Client: My starting design is a 70-residue minibinder against a DUF3870 domain-containing protein from Peribacillus.

Target: MDDAKTILVTGYAKVPKALPMLDIHKRVGIVLEINEVTHIIENADVTFIAKLPWDFFKKLMIGYDLSQGVNPLIKTIRQYHESPSRQVIIMALQAVEQRYGDFLKQ

Starting design: NSNEGFDKEKYLNYAEDKFRRVGLSERQIKYLRKEVEEIADDVEKGEIEDYERFLKKFIAIIEAIHKARQ

Structure prediction before any mutation:
Amino acid sequence: MDDAKTILVTGYAKVPKALPMLDIHKRVGIVLEINEVTHIIENADVTFIAKLPWDFFKKLMIGYDLSQGVNPLIKTIRQYHESPSRQVIIMALQAVEQRYGDFLKQ
Amino acid sequence: NSNEGFDKEKYLNYAEDKFRRVGLSERQIKYLRKEVEEIADDVEKGEIEDYERFLKKFIAIIEAIHKARQ
């Protein structure tokens, strides 16, 4: 059974004005469950993003080692075709990196 | 912007109460309150319009992830 030392870390981002469907919510937030010992993302979910694009990005996140920072994950995400959701998820991940780093300093 | 009646402390206390009822540890709640404070600051700036619905969705997701681990 896994070590029970996970923490929920969040990030949210302003929806770029070029994404009118998402503009009605103004912000999209992600929640990651991270093992604070291994730094592995064990679960992830998001506000207000359609299931199909989210399921795709979730597969890239689960199992990622955040001790490397978010840039390698972002690079992988950017290699795929542009979608309205891609940019907001990238921005939210940058916020997660800051907040997880702050958590580890406590 | 239409957020002139926004009560930041009430918003934070509502979130904290919900996180505690979900069963999160005080350590986790302390951290999440800082996150909600950033959201609340954006609400005060008029950058988030449907801030009650956003927070309720945020709490629901946190609850779902936490309960899945138990």
């Amino acid at each position: 059974m896994d070590d029970a030392k996970t923490i929920l870390v969040t990030g949210y981002a302003k929806v770029p004005k070029a994404l009118p469907m998402l503009d009605i919510h103004k912000r999209v937030g992600i929640v990651l469950e991270i093992n604070e010992v291994t730094h592995i993302i064990e679960n992830a979910d998001v506000t207000f993003i359609a299931k199909l694009p989210w399921d795709f990005f979730k597969k890239l996140m689960i199992g990622y080692d955040l001790s490397q920072g978010v840039n390698p994950l972002i690079k992988t995400i950017r290699q795929y075709h542009e979608s309205p959701s891609r940019q907001v998820i990238i921005m939210a991940l940058q916020a997660v990196e800051q907040r997880y780093g702050d958590f580890l300093k406590q | 912007n239409s957020n002139e009646g926004f009560d930041k402390e009430k918003y934070l206390n509502y979130a904290e109460d919900k996180f505690r009822r979900v069963g999160l540890s005080e350590r986790q709640i302390k951290y999440l309150r800082k996150e909600v404070e950033e959201i609340a600051d954006d609400v005060e700036k008029g950058e988030i319009e449907d801030y009650e619905r956003f927070l309720k969705k945020f709490i629901a997701i946190i609850e779902a992830i936490h309960k899945a681990r138990q």

How does it sit?

Consultant: Its second and third helices lie across the target's strands, covering target residues L8, T10, Y12 and V31 and the neighbouring F48. Salt bridges reach the target's R27, E33, E36, E42 and R99. All structures and outcomes here are computed predictions, unconfirmed by experiment. From here on, numbered positions are the binder's, while names such as Y12 are the target's.

Client: The first round is R to M at position 69, where arginine forms salt bridges with E33 and E42.

Consultant: This is expected to hurt badly, so the start remains the running best. The binder no longer has a reliable placement. This particular design may depend on those charge pairs to settle.

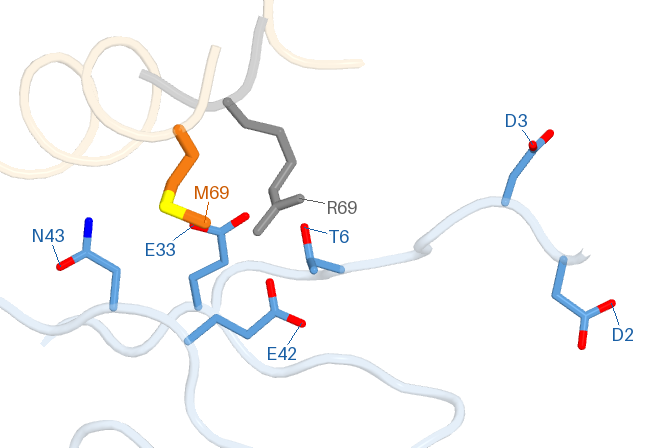
R to M at position 69, with the old side chain gray, the new one orange, and target residues including E33 and E42 blue. Here and below, any dashes link polar atoms that lie close in one sampled model; only those that persist from model to model count as bonds in the text.

Client: What about Y to S at position 31 with R to K at position 69? Tyrosine touches V9 and F103 and hydrogen-bonds to R99's backbone; arginine pairs with E33 and E42.

Consultant: Together they are expected to hurt severely. Placement is again uncertain. Keeping the positive charge is insufficient here, but either edit could be responsible.

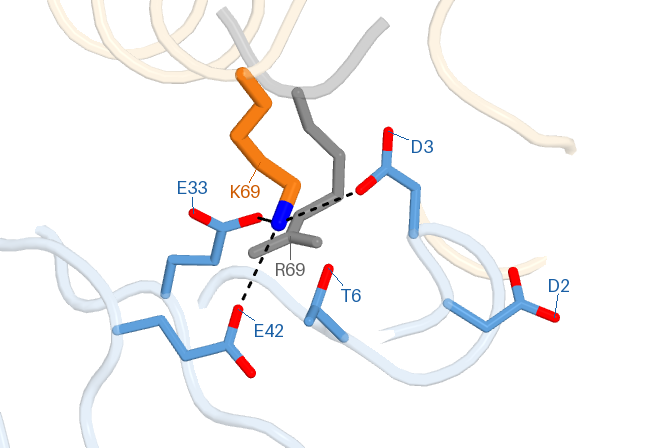
R to K at position 69, near target E33 and E42.

Client: Next come E to K at position 49, which touches K26, and I to V at position 61, which touches V31, D45, V46 and T47.

Consultant: The pair is expected to hurt. Lysine only grazes D23, and valine misses V46. The shorter side chain may fill its site less well, though the charge reversal could also matter.

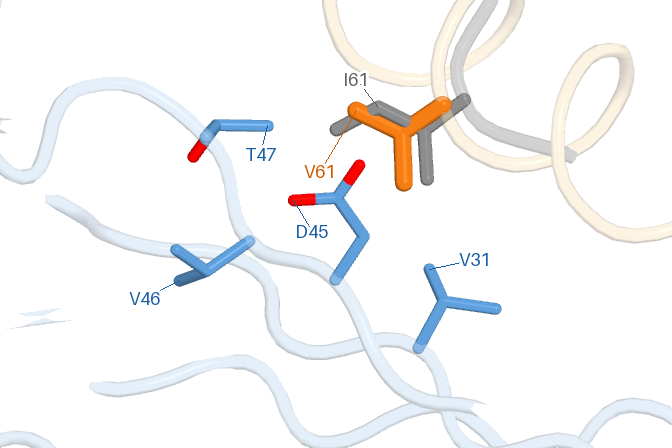
I to V at position 61, with target V31, D45, V46 and T47.

Client: And K to L at position 34 with F to Y at position 54? Lysine has no lasting contact; phenylalanine rests against R27 and F48.

Consultant: This round is expected to help, and both edits enter the running best. Leucine brushes R99, while tyrosine meets Y12 and T47 and hydrogen-bonds to G29's backbone. Position 42 also gains a salt bridge with K14. The new polar contacts may contribute, but neither edit can be credited alone.

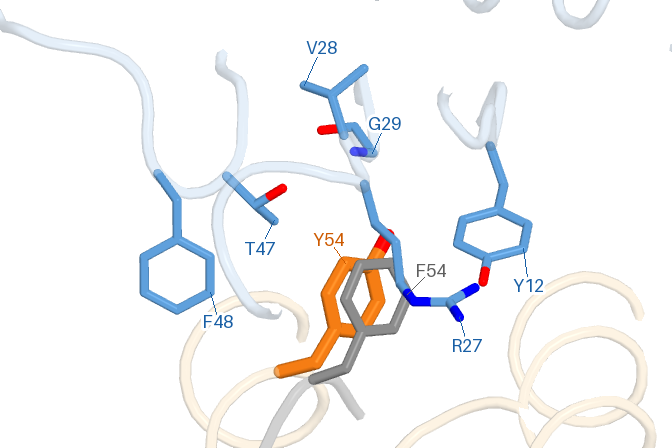
F to Y at position 54, among target Y12, G29, T47 and F48.

Client: What of L to E at position 32 and K to Y at position 57? Leucine skims L8 and T10; lysine lies against T47 and F48.

Consultant: They are expected to hurt greatly. No dependable arrangement emerges, so contacts cannot explain it. Burying a charge near L8 is one possible cost.

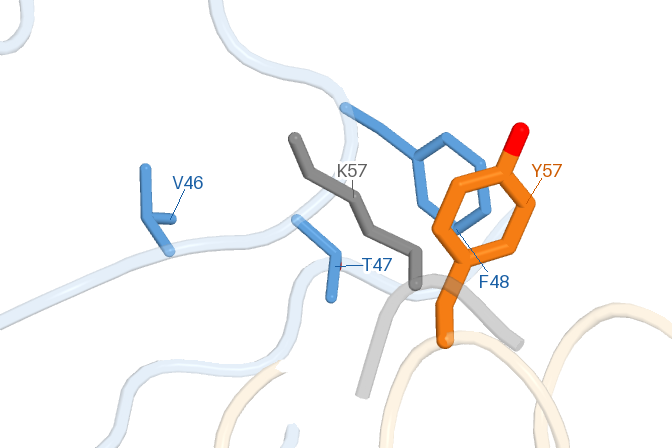
K to Y at position 57, beside target T47 and F48.

Client: From those same contacts, suppose we take L to I at position 32 and K to S at position 57.

Consultant: That too is expected to hurt badly. Isoleucine settles against L8 and T10, but serine scarcely reaches T47, and position 54 loses its G29 hydrogen bond and T47 contact. Lysine's long chain may support this patch, although isoleucine's branching could also be at fault.

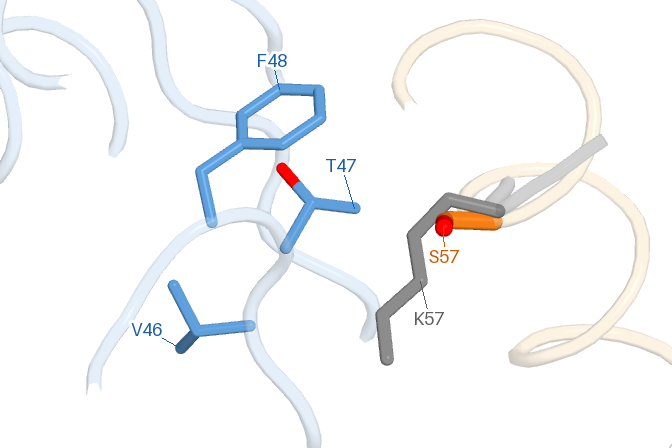
K to S at position 57, beside target V46, T47 and F48.

Client: Now Q to N at position 28 and Y to Q at position 31. Glutamine touches I7 and L8, bonding to L8's backbone; tyrosine touches L8, V9 and F103, bonding to R99's backbone.

Consultant: These are expected to help, and both carry forward. Asparagine keeps the L8 hydrogen bond, and the new glutamine rests on I7. Position 27 gains I7 and T6's backbone, while position 35 loses its polar links to T10 and R99. The smaller pair may let the helix sit better along the strand.

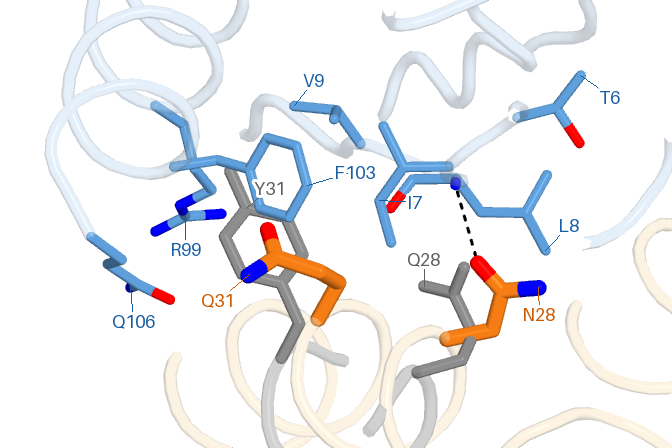
Y to Q at position 31 and Q to N at position 28, with target I7, L8 and F103.

Client: How about I to T at position 61, currently against D45?

Consultant: It is expected to hurt sharply. Threonine touches D45 and T47, while position 27 loses T6 and I7 and position 35 regains its polar links. As with valine, less hydrophobic bulk may be the problem.

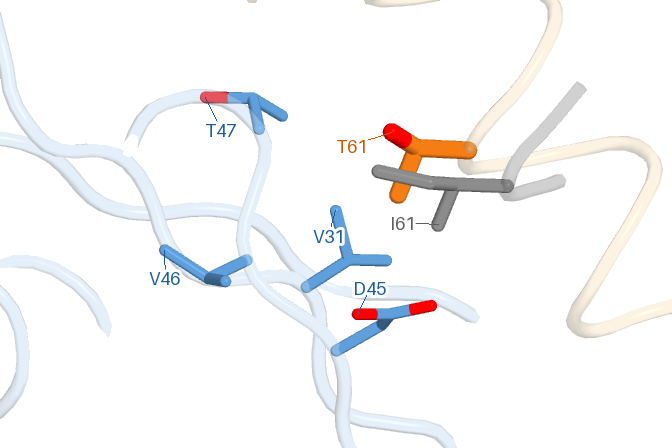
I to T at position 61, near target V31, D45 and T47.

Client: And E to M at position 35, where glutamate now just rests on T10?

Consultant: Methionine is expected to help and joins the running best. It reaches T10, Y12, G29 and F48, and position 58 gains V31. A flexible, nonpolar chain probably suits this uncharged patch better than an unpaired carboxylate.

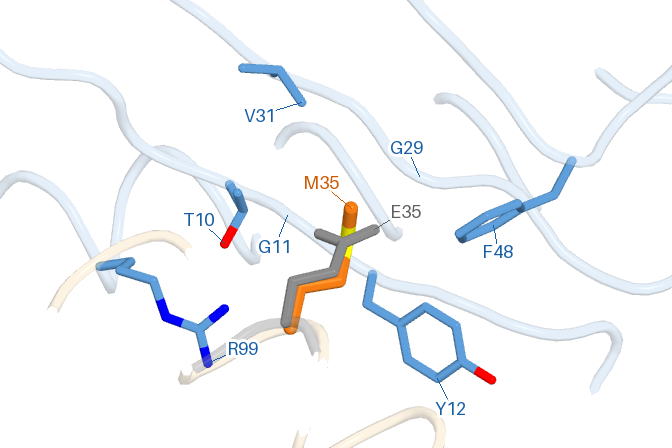
E to M at position 35, among target T10, Y12, G29 and F48.

Client: What does L to I at position 34 do? Leucine leans on R99.

Consultant: Little change is expected, so leucine stays. Isoleucine also touches R99, suggesting that branching matters little here.

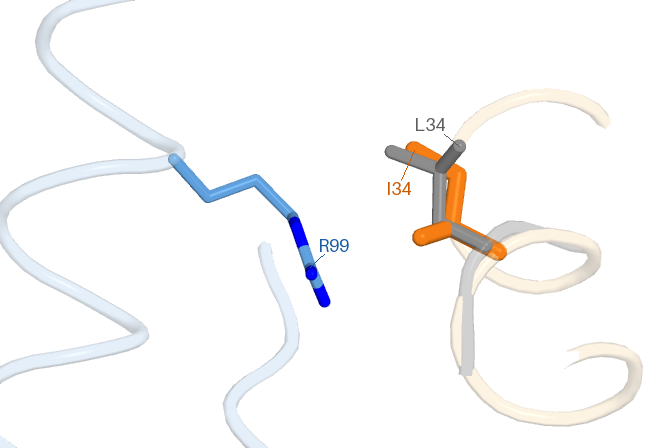
L to I at position 34, beside target R99.

Client: Consider L to N at position 32, which contacts L8, with F to W at position 58, which contacts T10, V31 and F48.

Consultant: The combination is expected to hurt. Asparagine only brushes L8 and T10. Tryptophan spreads over T10, G29, I30, V31 and T47, but positions 35, 39 and 58 all lose F48. The larger ring may displace its neighbours, or asparagine may cover L8 poorly.

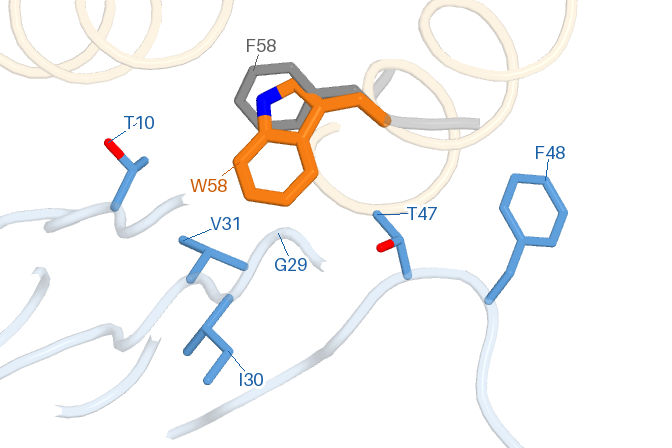
F to W at position 58, among target T10, V31, T47 and F48.

Client: Next, I to M at position 39 and Y to M at position 54. Isoleucine touches Y12 and F48; tyrosine now touches R27 and F48.

Consultant: They are expected to make no real difference, and neither is kept. Each methionine retains its predecessor's partners, so general hydrophobic contact may suffice.

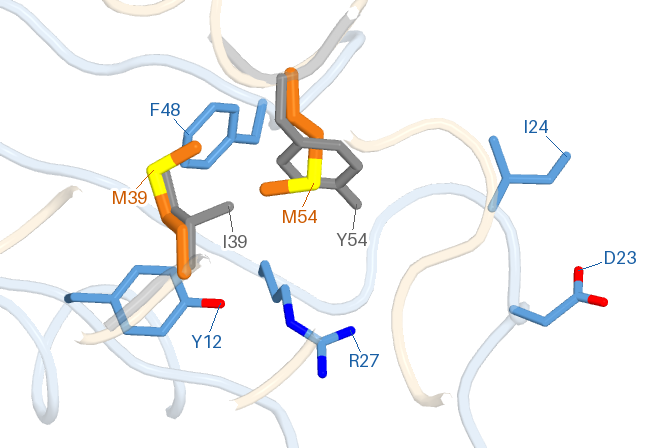
Y to M at position 54 and I to M at position 39, with target Y12, R27 and F48.

Client: What about S to Y at position 25 and D to Y at position 42? Serine has no regular partner; aspartate hydrogen-bonds to Y12 and pairs with K14 and R27.

Consultant: This round is expected to hurt. Position 25 grazes A4, and position 42 still touches Y12 and K14 but gives up its hydrogen bond and salt bridges. The lost charge seems the likelier cause, though it is not isolated.

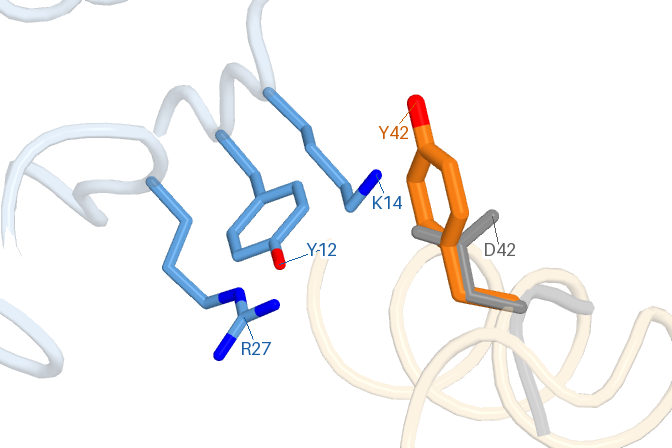
D to Y at position 42, facing target Y12, K14 and R27.

Client: And L to K at position 34, against R99, with Y to I at position 54, against R27 and F48?

Consultant: The expected effect is about neutral, leaving the running best unchanged. Lysine keeps R99, and isoleucine keeps only F48. Neither leucine nor tyrosine appears essential in this design.

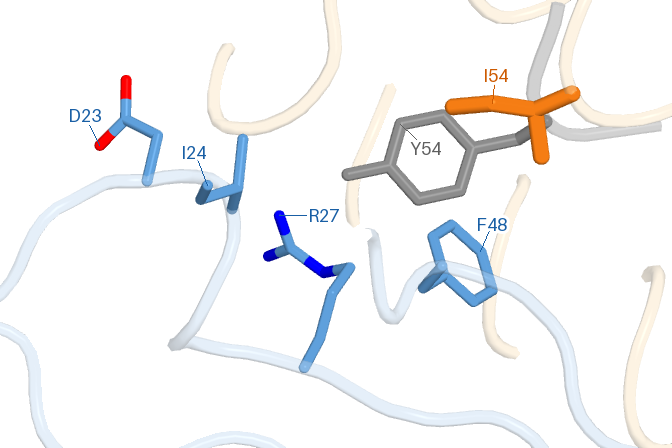
Y to I at position 54, near target R27 and F48.

Client: Take L to Y at position 32 and E to R at position 49. Leucine contacts L8; glutamate now has no stable partner.

Consultant: These are expected to hurt considerably. Tyrosine reaches L8, T10 and V31, while arginine finds nothing lasting. Position 35 loses F48, position 58 loses T10, and position 42 loses its R27 salt bridge. The ring may crowd the interface, although a positive charge at position 49 also featured in an earlier setback.

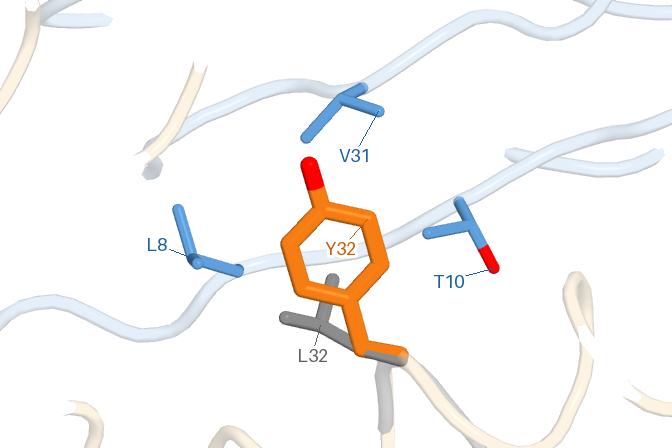
L to Y at position 32, with target L8, T10 and V31.

Client: What happens with I to A at position 62, which touches V31?

Consultant: It is expected neither to help nor to hurt, and isoleucine stays. Alanine makes no steady contact, while position 65 gains N43. Neighbours probably cover V31 adequately.

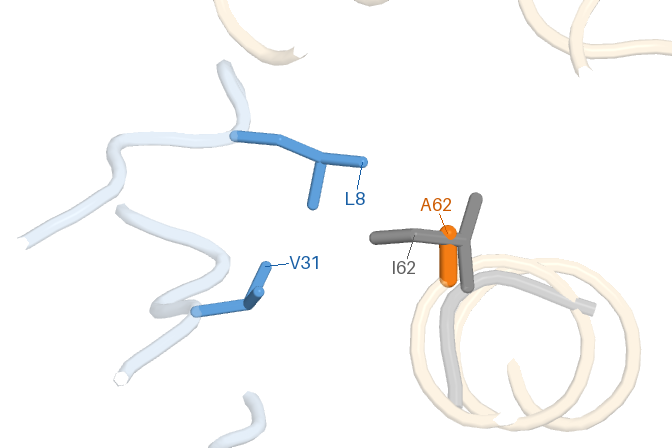
I to A at position 62, near target L8 and V31.

Client: And E to D at position 38 with R to E at position 69? Glutamate touches Y12 and pairs with R99; arginine pairs with E33 and E42.

Consultant: Essentially no change is expected, and neither edit is adopted. Aspartate keeps both partners, while the new glutamate loses the salt bridges and sits against the similarly charged E33. The contacts do not explain this tolerance. Perhaps the improved interface depends less on position 69 than the start does.

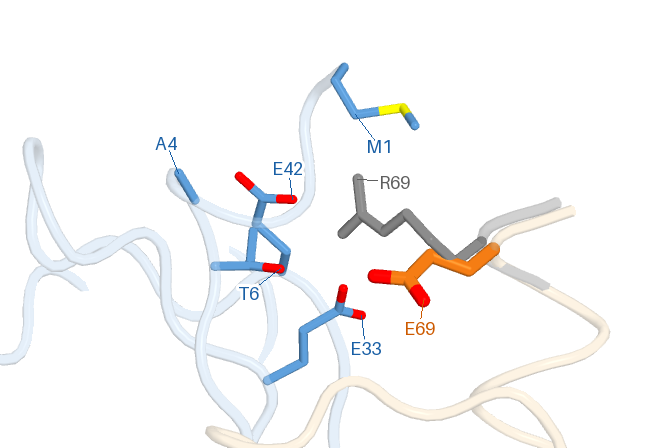
R to E at position 69, near target E33 and E42.

Client: Which design is best overall?

Consultant: The best design is: NSNEGFDKEKYLNYAEDKFRRVGLSERNIKQLRLMVEEIADDVEKGEIEDYERYLKKFIAIIEAIHKARQ

It carries Q to N at position 28, Y to Q at position 31, K to L at position 34, E to M at position 35 and F to Y at position 54. Together these are expected to help greatly relative to the start, and the interface is predicted with confidence.

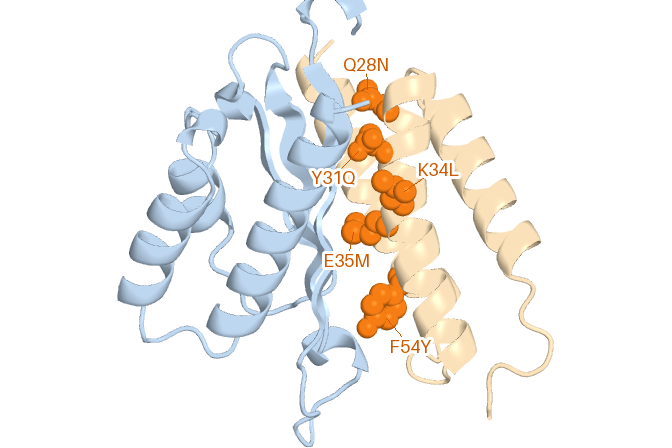
The whole final complex, with the target pale blue, the binder pale orange and side chains that differ from the start as orange spheres.

Client: So what does this target want from a binder?

Consultant: The predictions favor a hydrophobic centre over T10, Y12, V31 and F48. The clearest evidence supports methionine over glutamate at position 35 and isoleucine over threonine at position 61. Paired edits suggest, less certainly, leucine at position 32, a long lysine at 57, phenylalanine at 58, amides at 28 and 31 beside I7 and L8, and aspartate at 42 facing K14 and R27.

Positions 34, 38, 39, 54 and 62 appear more forgiving, and arginine at 69 matters in the starting design but seemingly less later. The predictions discourage shrinking position 61 and, more tentatively, enlarging 32 or 58, making 32 polar, making 49 positive or removing the charge at 42. A larger side chain that touches more of the target can still cost its neighbours their fit.